Editing a nanobody against a Magnetococcales protein domain

A tryptophan was the only helical residue at this site, set among strands and loops on the gamma-butyrobetaine hydroxylase-like N-terminal domain-containing protein from Magnetococcales. Every structure and binding outcome described here was computed, not measured.

Target sequence: MKLDQTRFGSAHLPTEIRQISAEKVLEITWENGLKSRYSMEALRVFCPCAECRGHTPDQKKLIDGKLDVTLKMIEPVGHYAVRLGFSDDHDSGIYDWEMLFDLDENMETYWKGYEAELQQAGKRRRPSVFAIKVV

Starting nanobody, numbered sequentially along the chain: QVQLVETGGGLVQPGGSLRLSCTASGFTIGDSTMNWVRQAPGKGLEWLSSIMDPTGIKLYADSVKGRFTISRDNAKNTLYLQMNSLQPDDTAVYFCAKGKATIDKPTGDYWGQGTQVTVSS

Folding the sequences together gives this model.
Amino acid sequence: MKLDQTRFGSAHLPTEIRQISAEKVLEITWENGLKSRYSMEALRVFCPCAECRGHTPDQKKLIDGKLDVTLKMIEPVGHYAVRLGFSDDHDSGIYDWEMLFDLDENMETYWKGYEAELQQAGKRRRPSVFAIKVV
Amino acid sequence: QVQLVETGGGLVQPGGSLRLSCTASGFTIGDSTMNWVRQAPGKGLEWLSSIMDPTGIKLYADSVKGRFTISRDNAKNTLYLQMNSLQPDDTAVYFCAKGKATIDKPTGDYWGQGTQVTVSS
């Protein structure tokens, strides 16, 4: 069944969003009753903003050290997206509902790709000890 | 002039329910993100829930875990918080606020005066 692509500019619309701080998870309930769960780390490392994703694929920034990131802010952007602000003070990402739905549907593939990129670059999900001490 | 007035607080026994109301004037409630925030005695502000305009998407903190429900009635320009299964830890002054949902350090453009909720046997 084809979803309505024009309703609020999206084929997939959330009805409820829960912040689950103990697990560092954002949970979205969609209109069809399905639930999607996103680690704050995943939302942060797949941030779609120009700084993180760039204007072309070859400008994409590999984001590391965000295992413990938490959500500070959520703000509507029109009818089609939210802006998320994270504990590392990054708040420029606009996450539209179609992106969020795609991210959940394909998370296994995206996450495996991310882990491979980290390994190839010699980087880690865990924040550096030096960064922790600066706080 | 933007004003927010909370009502519906009071004394309730553990396990009880209350419905808080927040009546807005000076703006249309459905055009703004609206929030419920509380301050327990001797504690900082705690964000509880938001409703985002115009989609009506509802956001909840984990601490209210299915016990609280945010809603609005645009015809009455009123925001609601239905609170069920209340426990002594829910004792606080409850505020409604207009503005973006600021989760870790609740801030808002405009705040009500608050309504006291006391949960005690």

In the starting model, two stretches of the nanobody paired with target strands. Binder K58, Y60 and D62 made backbone hydrogen bonds along target T15, I17 and Q19, while A101 and I103 in CDR3 did the same with target I74 and K72. Between them, binder M52, I57 and L59 covered a hydrophobic surface that included the tryptophan, W97. Each step applied edits to the current lead, the best nanobody so far, and these were carried forward only if predicted binding improved.

The first step combined I57H and I103M, and predicted binding was far weaker than that of the starting design. I57 in CDR2 had rested against target P14, E16, I17 and W97, and binder I103 against target L71. The variant could not be placed reliably. A polar imidazole may suit the surface around W97 poorly, though the methionine could also have contributed.

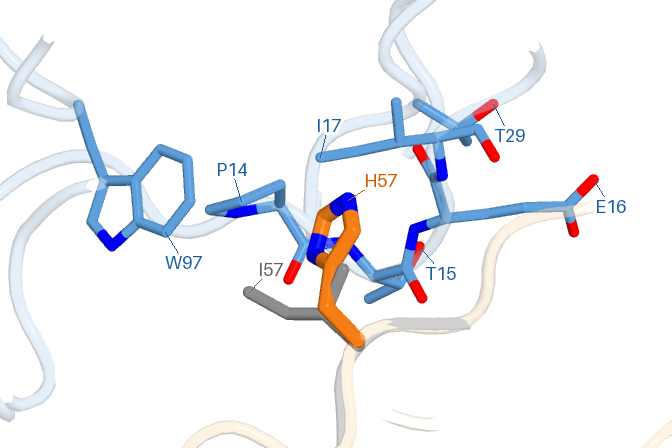
I57H, overlaid on the earlier pose near target P14, I17 and W97, with the old side chain gray, the new one orange and target residues blue. These views use one predicted model apiece and draw its polar contacts as dashes; the text follows the consensus of the predictions, so the two can differ.

According to the model, M52V with K100W likely diminished binding severely. M52 in CDR2 had reached target P76 and V82, and K100 in CDR3 had lain along target M73 and E75. No convincing complex emerged. Valine has less reach than methionine, and tryptophan put a rigid ring where a flexible, positive side chain had met a glutamate, so either edit could have hurt.

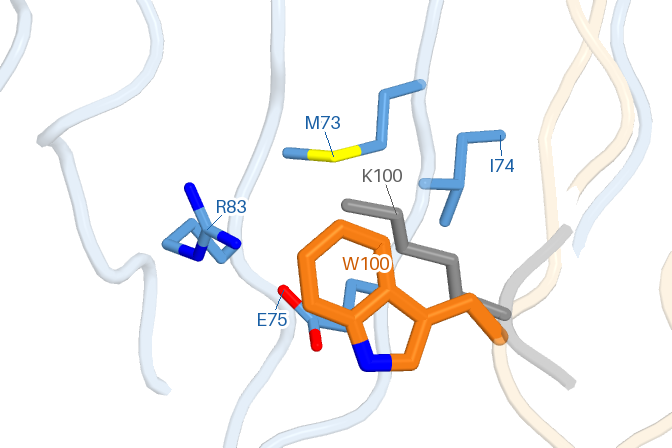
K100W beside target M73, I74, E75 and R83.

When M52Y and K58N were introduced, the computed verdict was a large impairment. Again the binding geometry was uncertain. Binder K58 had held target T15 and I17 through its backbone, which asparagine could in principle also do. That cast some suspicion on the tyrosine, whose hydroxyl might have lacked a partner near target P76 and V82.

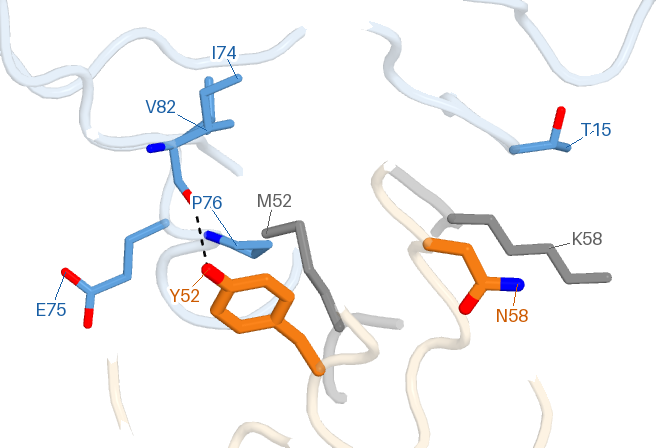
M52Y and K58N with target T15, I74, P76 and V82.

The variant carrying I29F and M52I was predicted to bind more weakly than the current lead. Position 29 in CDR1 made no lasting target contact with either side chain. Binder I52 kept target P76 but lost V82, and CDR3 gave up contacts with target M73 and L71. Looser packing was a plausible cause.

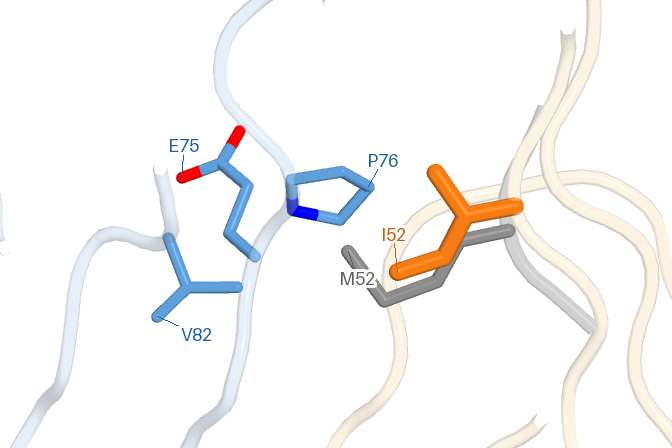
M52I next to target E75, P76 and V82.

The model suggested that I29F with P54I left binding about the same. F29 again stayed off the target, and I54 in CDR2 leaned on target H79 as the proline had. Small shifts elsewhere seemed to balance out: binder I103 gained target Q19, for example, while binder M52 lost target V82.

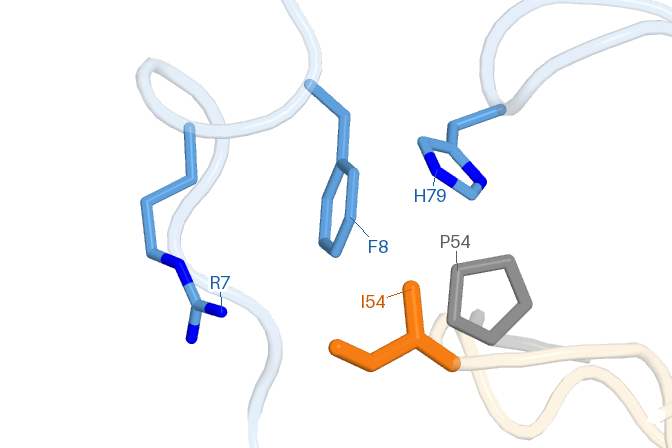
P54I near target R7, F8 and H79.

For T33I with D104N, the prediction was impaired binding. I33 in CDR1 settled onto target P76, which threonine had only grazed, but binder N104 nearly let go of target K72, and the backbone hydrogen bond from binder A101 to target I74 disappeared. Removing a negative charge beside a lysine may have loosened CDR3 by more than new packing, including some on target F8, could repay.

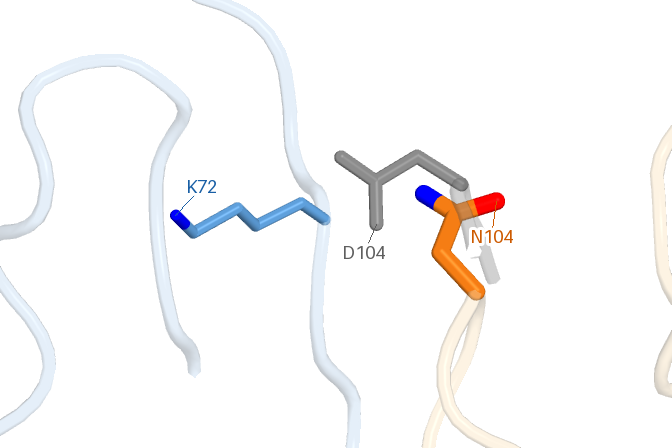
D104N alongside target K72.

Next came D53G and P54I, whose modelled binding was weaker than that of the current lead. Binder I54 reached target L3 as well as H79, while G53 lost the aspartate's faint touch on target P76. Other contacts were exchanged across the interface, with losses at target V82 and E16. Glycine may have made CDR2 too flexible, but the contacts gave no clear explanation.

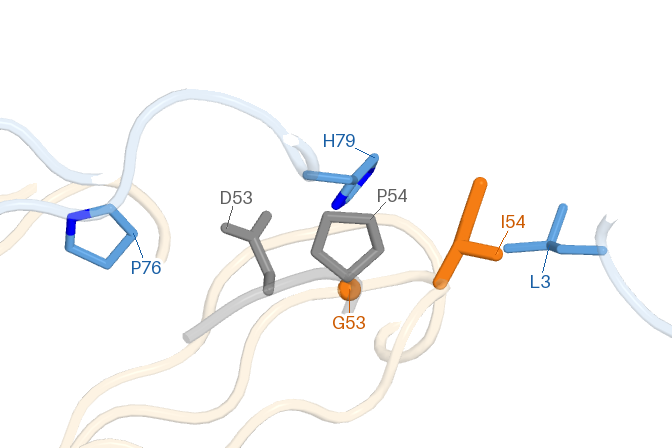
D53G and P54I with target L3, P76 and H79.

By the model's account, L59I with I103L likely enhanced binding, and this variant became the current lead. Binder I59 covered target I17 and I74 just as leucine had. The visible difference was at binder position 103, where isoleucine had packed only against target L71. Leucine also met target Q19, K72 and I74 and preserved the backbone bond to K72. Branching farther from the backbone may have helped it span both strands, although the edits were not tested separately.

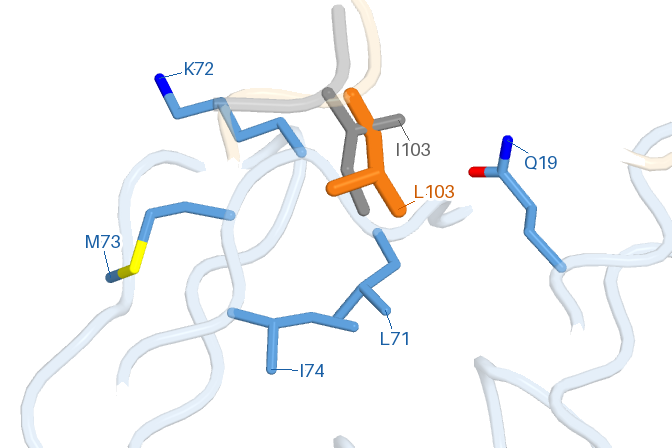
I103L among target Q19, L71, K72 and I74.

With I57L and D104Q added, the computed result was a loss of binding strength. Binder L57 retained the isoleucine's neighbors and added target T15. Binder Q104 stayed against target K72 and formed hydrogen bonds to T70 and the L71 backbone, while binder M52 slipped off target V82. The new contacts may not have compensated for the missing charge or the altered shape beside target W97.

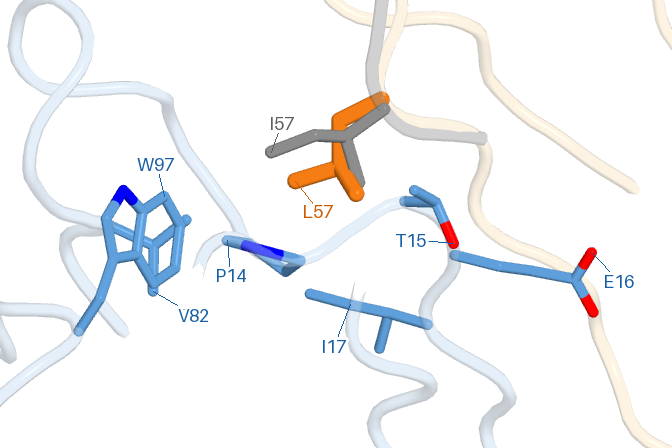
I57L against target P14, T15, I17 and W97.

Predicted binding for the M52L and P54G variant was on par with the current lead. Binder L52 held target P76 without reaching V82, G54 hardly met target H79, and binder K100 lost target M73. These particular contacts apparently counted for little here.

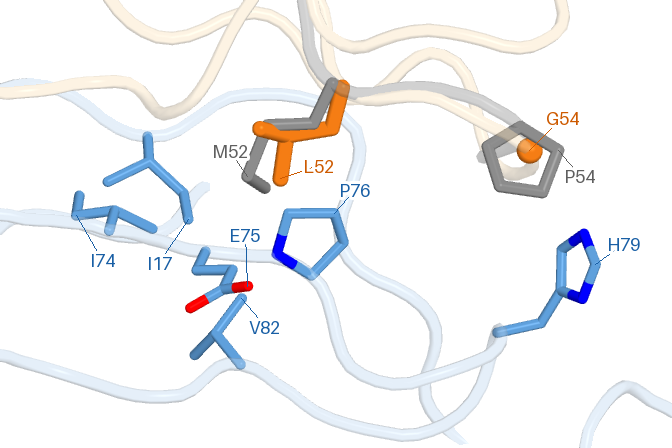
M52L and P54G near target P76, H79 and V82.

The calculation indicated that M52Y with I59D likely weakened binding drastically, and it yielded no dependable pose. Binder I59 had sat on target I17 and I74, so aspartate would have had to shed water to lie against two hydrocarbon side chains. That was a probable penalty, though tyrosine in place of the methionine over target P76 and V82 remained a suspect too.

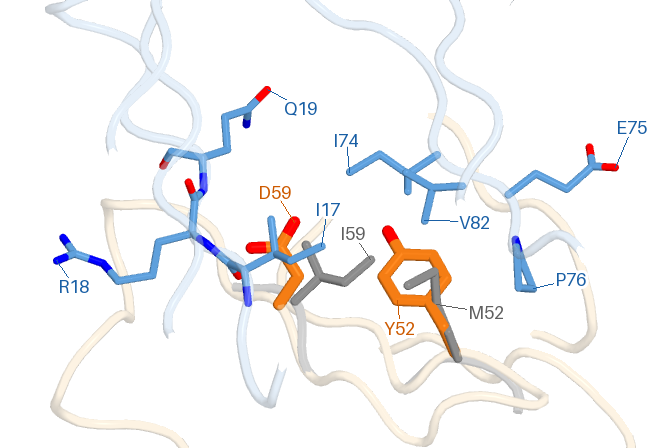
M52Y and I59D, overlaid on the earlier pose near target I17, I74, P76 and V82.

Introducing M52T and P54E brought essentially no change in predicted binding. The shorter T52 touched target P76 but not V82, and binder E54 replaced the proline's packing on target H79 with a hydrogen bond. The two effects may have cancelled, or both may have been small.

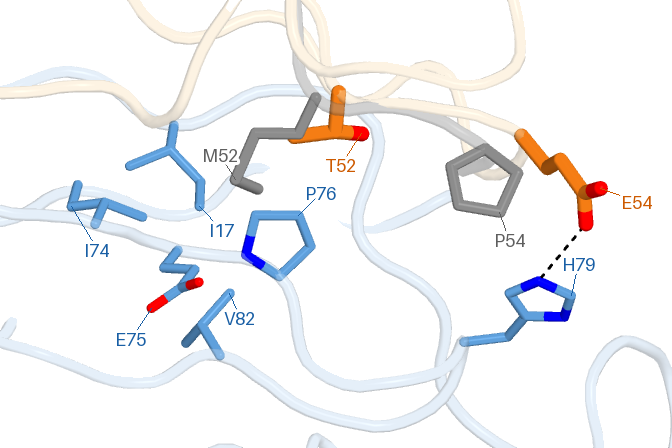
M52T and P54E with target P76, H79 and V82.

The step that paired I59L with T107S gave stronger predicted binding than the current lead, and both edits were kept. The restored L59 touched target I74, whereas I59 had touched I17 as well. Position 107 in CDR3 had no persistent target contact before or after. The contacts did not explain the gain.

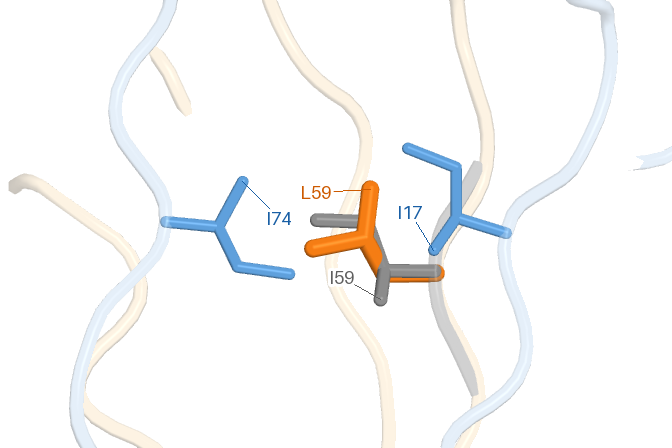
I59L beside target I17 and I74.

In the model, I57L with T102D likely reduced binding. Binder L57 once more added target T15 to the isoleucine's contacts, and binder position 102 only brushed target K72 and M73 as either threonine or aspartate. A second setback involving leucine suggested that the surface by target W97 preferred the shape of isoleucine, though the aspartate could not be cleared.

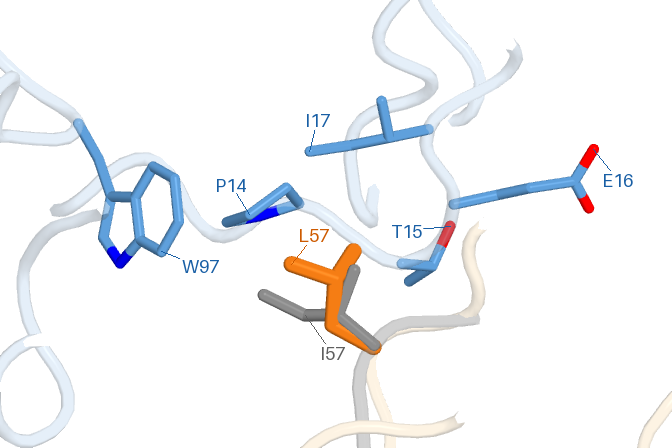
I57L with target P14, T15, E16, I17 and W97.

When I57L was combined with A101Y, the predicted verdict was severe impairment, with no trustworthy placement on the target. Earlier L57 variants had still docked beside target W97, which pointed toward the tyrosine. Binder A101 had made a backbone hydrogen bond with target I74, and so close an approach may have left no room for a large ring.

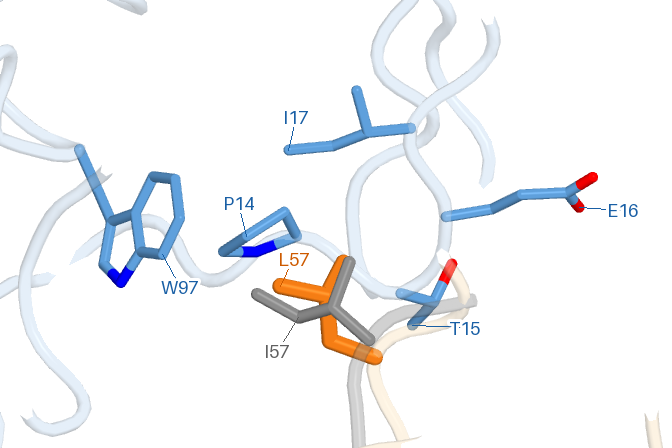
I57L near target P14, I17 and W97.

The P54S and L103V variant was computed to bind less well than the current lead. Binder S54 traded the proline's packing on target G78 and H79 for a hydrogen bond to H79. Binder V103 kept target Q19 and K72 and touched L71, but no longer reached I74. Since position 54 had tolerated several replacements, the shorter side chain at 103 was the likelier cause.

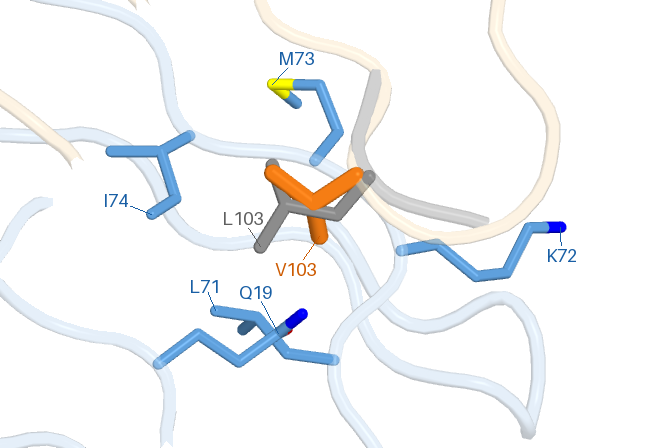
L103V among target Q19, L71, K72 and I74.

From what the model showed, M52F with D104E likely strengthened binding, and the pair was carried forward. In the current lead, M52 had contacted target I74, P76 and V82; phenylalanine covered these and E75 too. Binder E104 stayed on target K72 and gained a hydrogen bond to T70, combining the reach of glutamine with the charge of aspartate. Elsewhere, binder W47 picked up target Q19 and binder I57 lost target E16. The broad nonpolar ring, the longer acid or both could have been responsible.

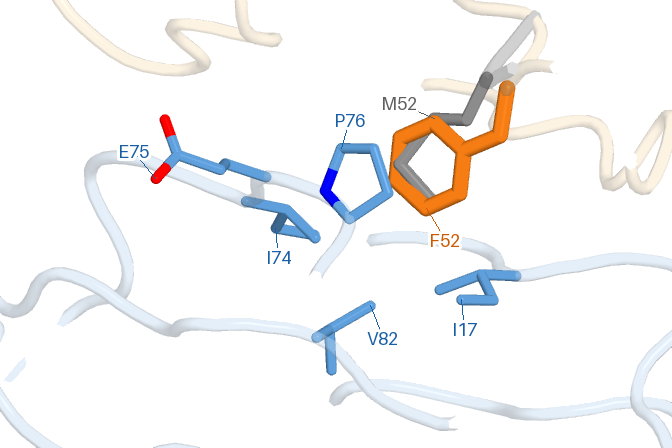
M52F over target I74, E75, P76 and V82.

With K58Y and L59W in place, the prediction was a large loss of binding, and no pose could be assigned with confidence. Binder L59 had fitted against target I17 and I74, next to the backbone bonds from binder K58 to target T15 and I17. A bulky indole might have pried those strands apart, though the tyrosine's share was unknown.

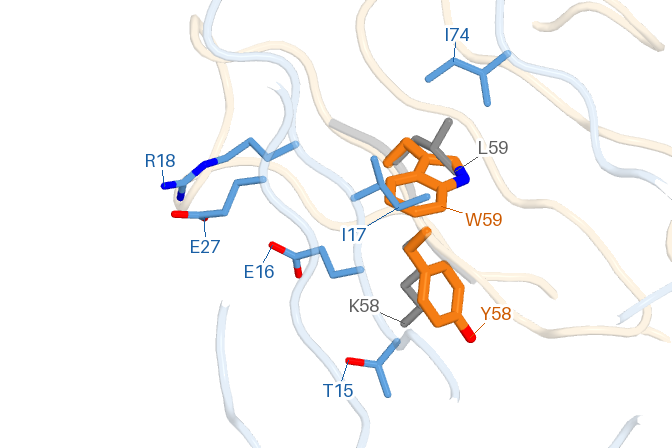
K58Y and L59W, overlaid on the earlier pose near target T15, I17 and I74.

The best design overall carried M52F, I103L, D104E and T107S, with position 59 back at its original leucine. It had a confidently modelled interface and was predicted to bind far better than the starting nanobody.

Final sequence: QVQLVETGGGLVQPGGSLRLSCTASGFTIGDSTMNWVRQAPGKGLEWLSSIFDPTGIKLYADSVKGRFTISRDNAKNTLYLQMNSLQPDDTAVYFCAKGKATLEKPSGDYWGQGTQVTVSS

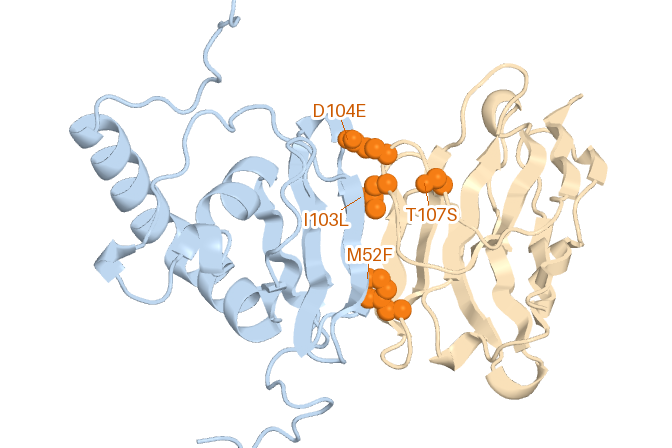
The final complex, with the target pale blue, the binder pale orange and side chains that differ from the start as orange spheres.

Taken together, the predictions favored a binder that paired its backbone with both target strands, through positions 58, 60 and 62 on one side and 101 and 103 on the other, and filled the space between with well-fitted nonpolar side chains. That meant isoleucine at 57 against target P14, I17 and W97, leucine or isoleucine at 59 over target I17 and I74, and leucine at 103 reaching target Q19 and I74. Phenylalanine at 52 suited the patch around target P76, although some smaller residues were tolerated. At the margins, the preferred design placed binder E104 by target T70 and K72 and binder D62 in a salt bridge with target R18, while binder position 54 was comparatively permissive.

Because edits always came in pairs, the cautions for individual binder positions remained inferences. The predictions argued against charge or great bulk at 59, large rings at 100 and 101, tyrosine at 52, histidine or leucine at 57, a shorter side chain at 103 and a neutral amide at 104. They also favored leaving K58 alone, and extra contacts did not rescue variants that had lost a backbone bond or the negative charge beside target K72.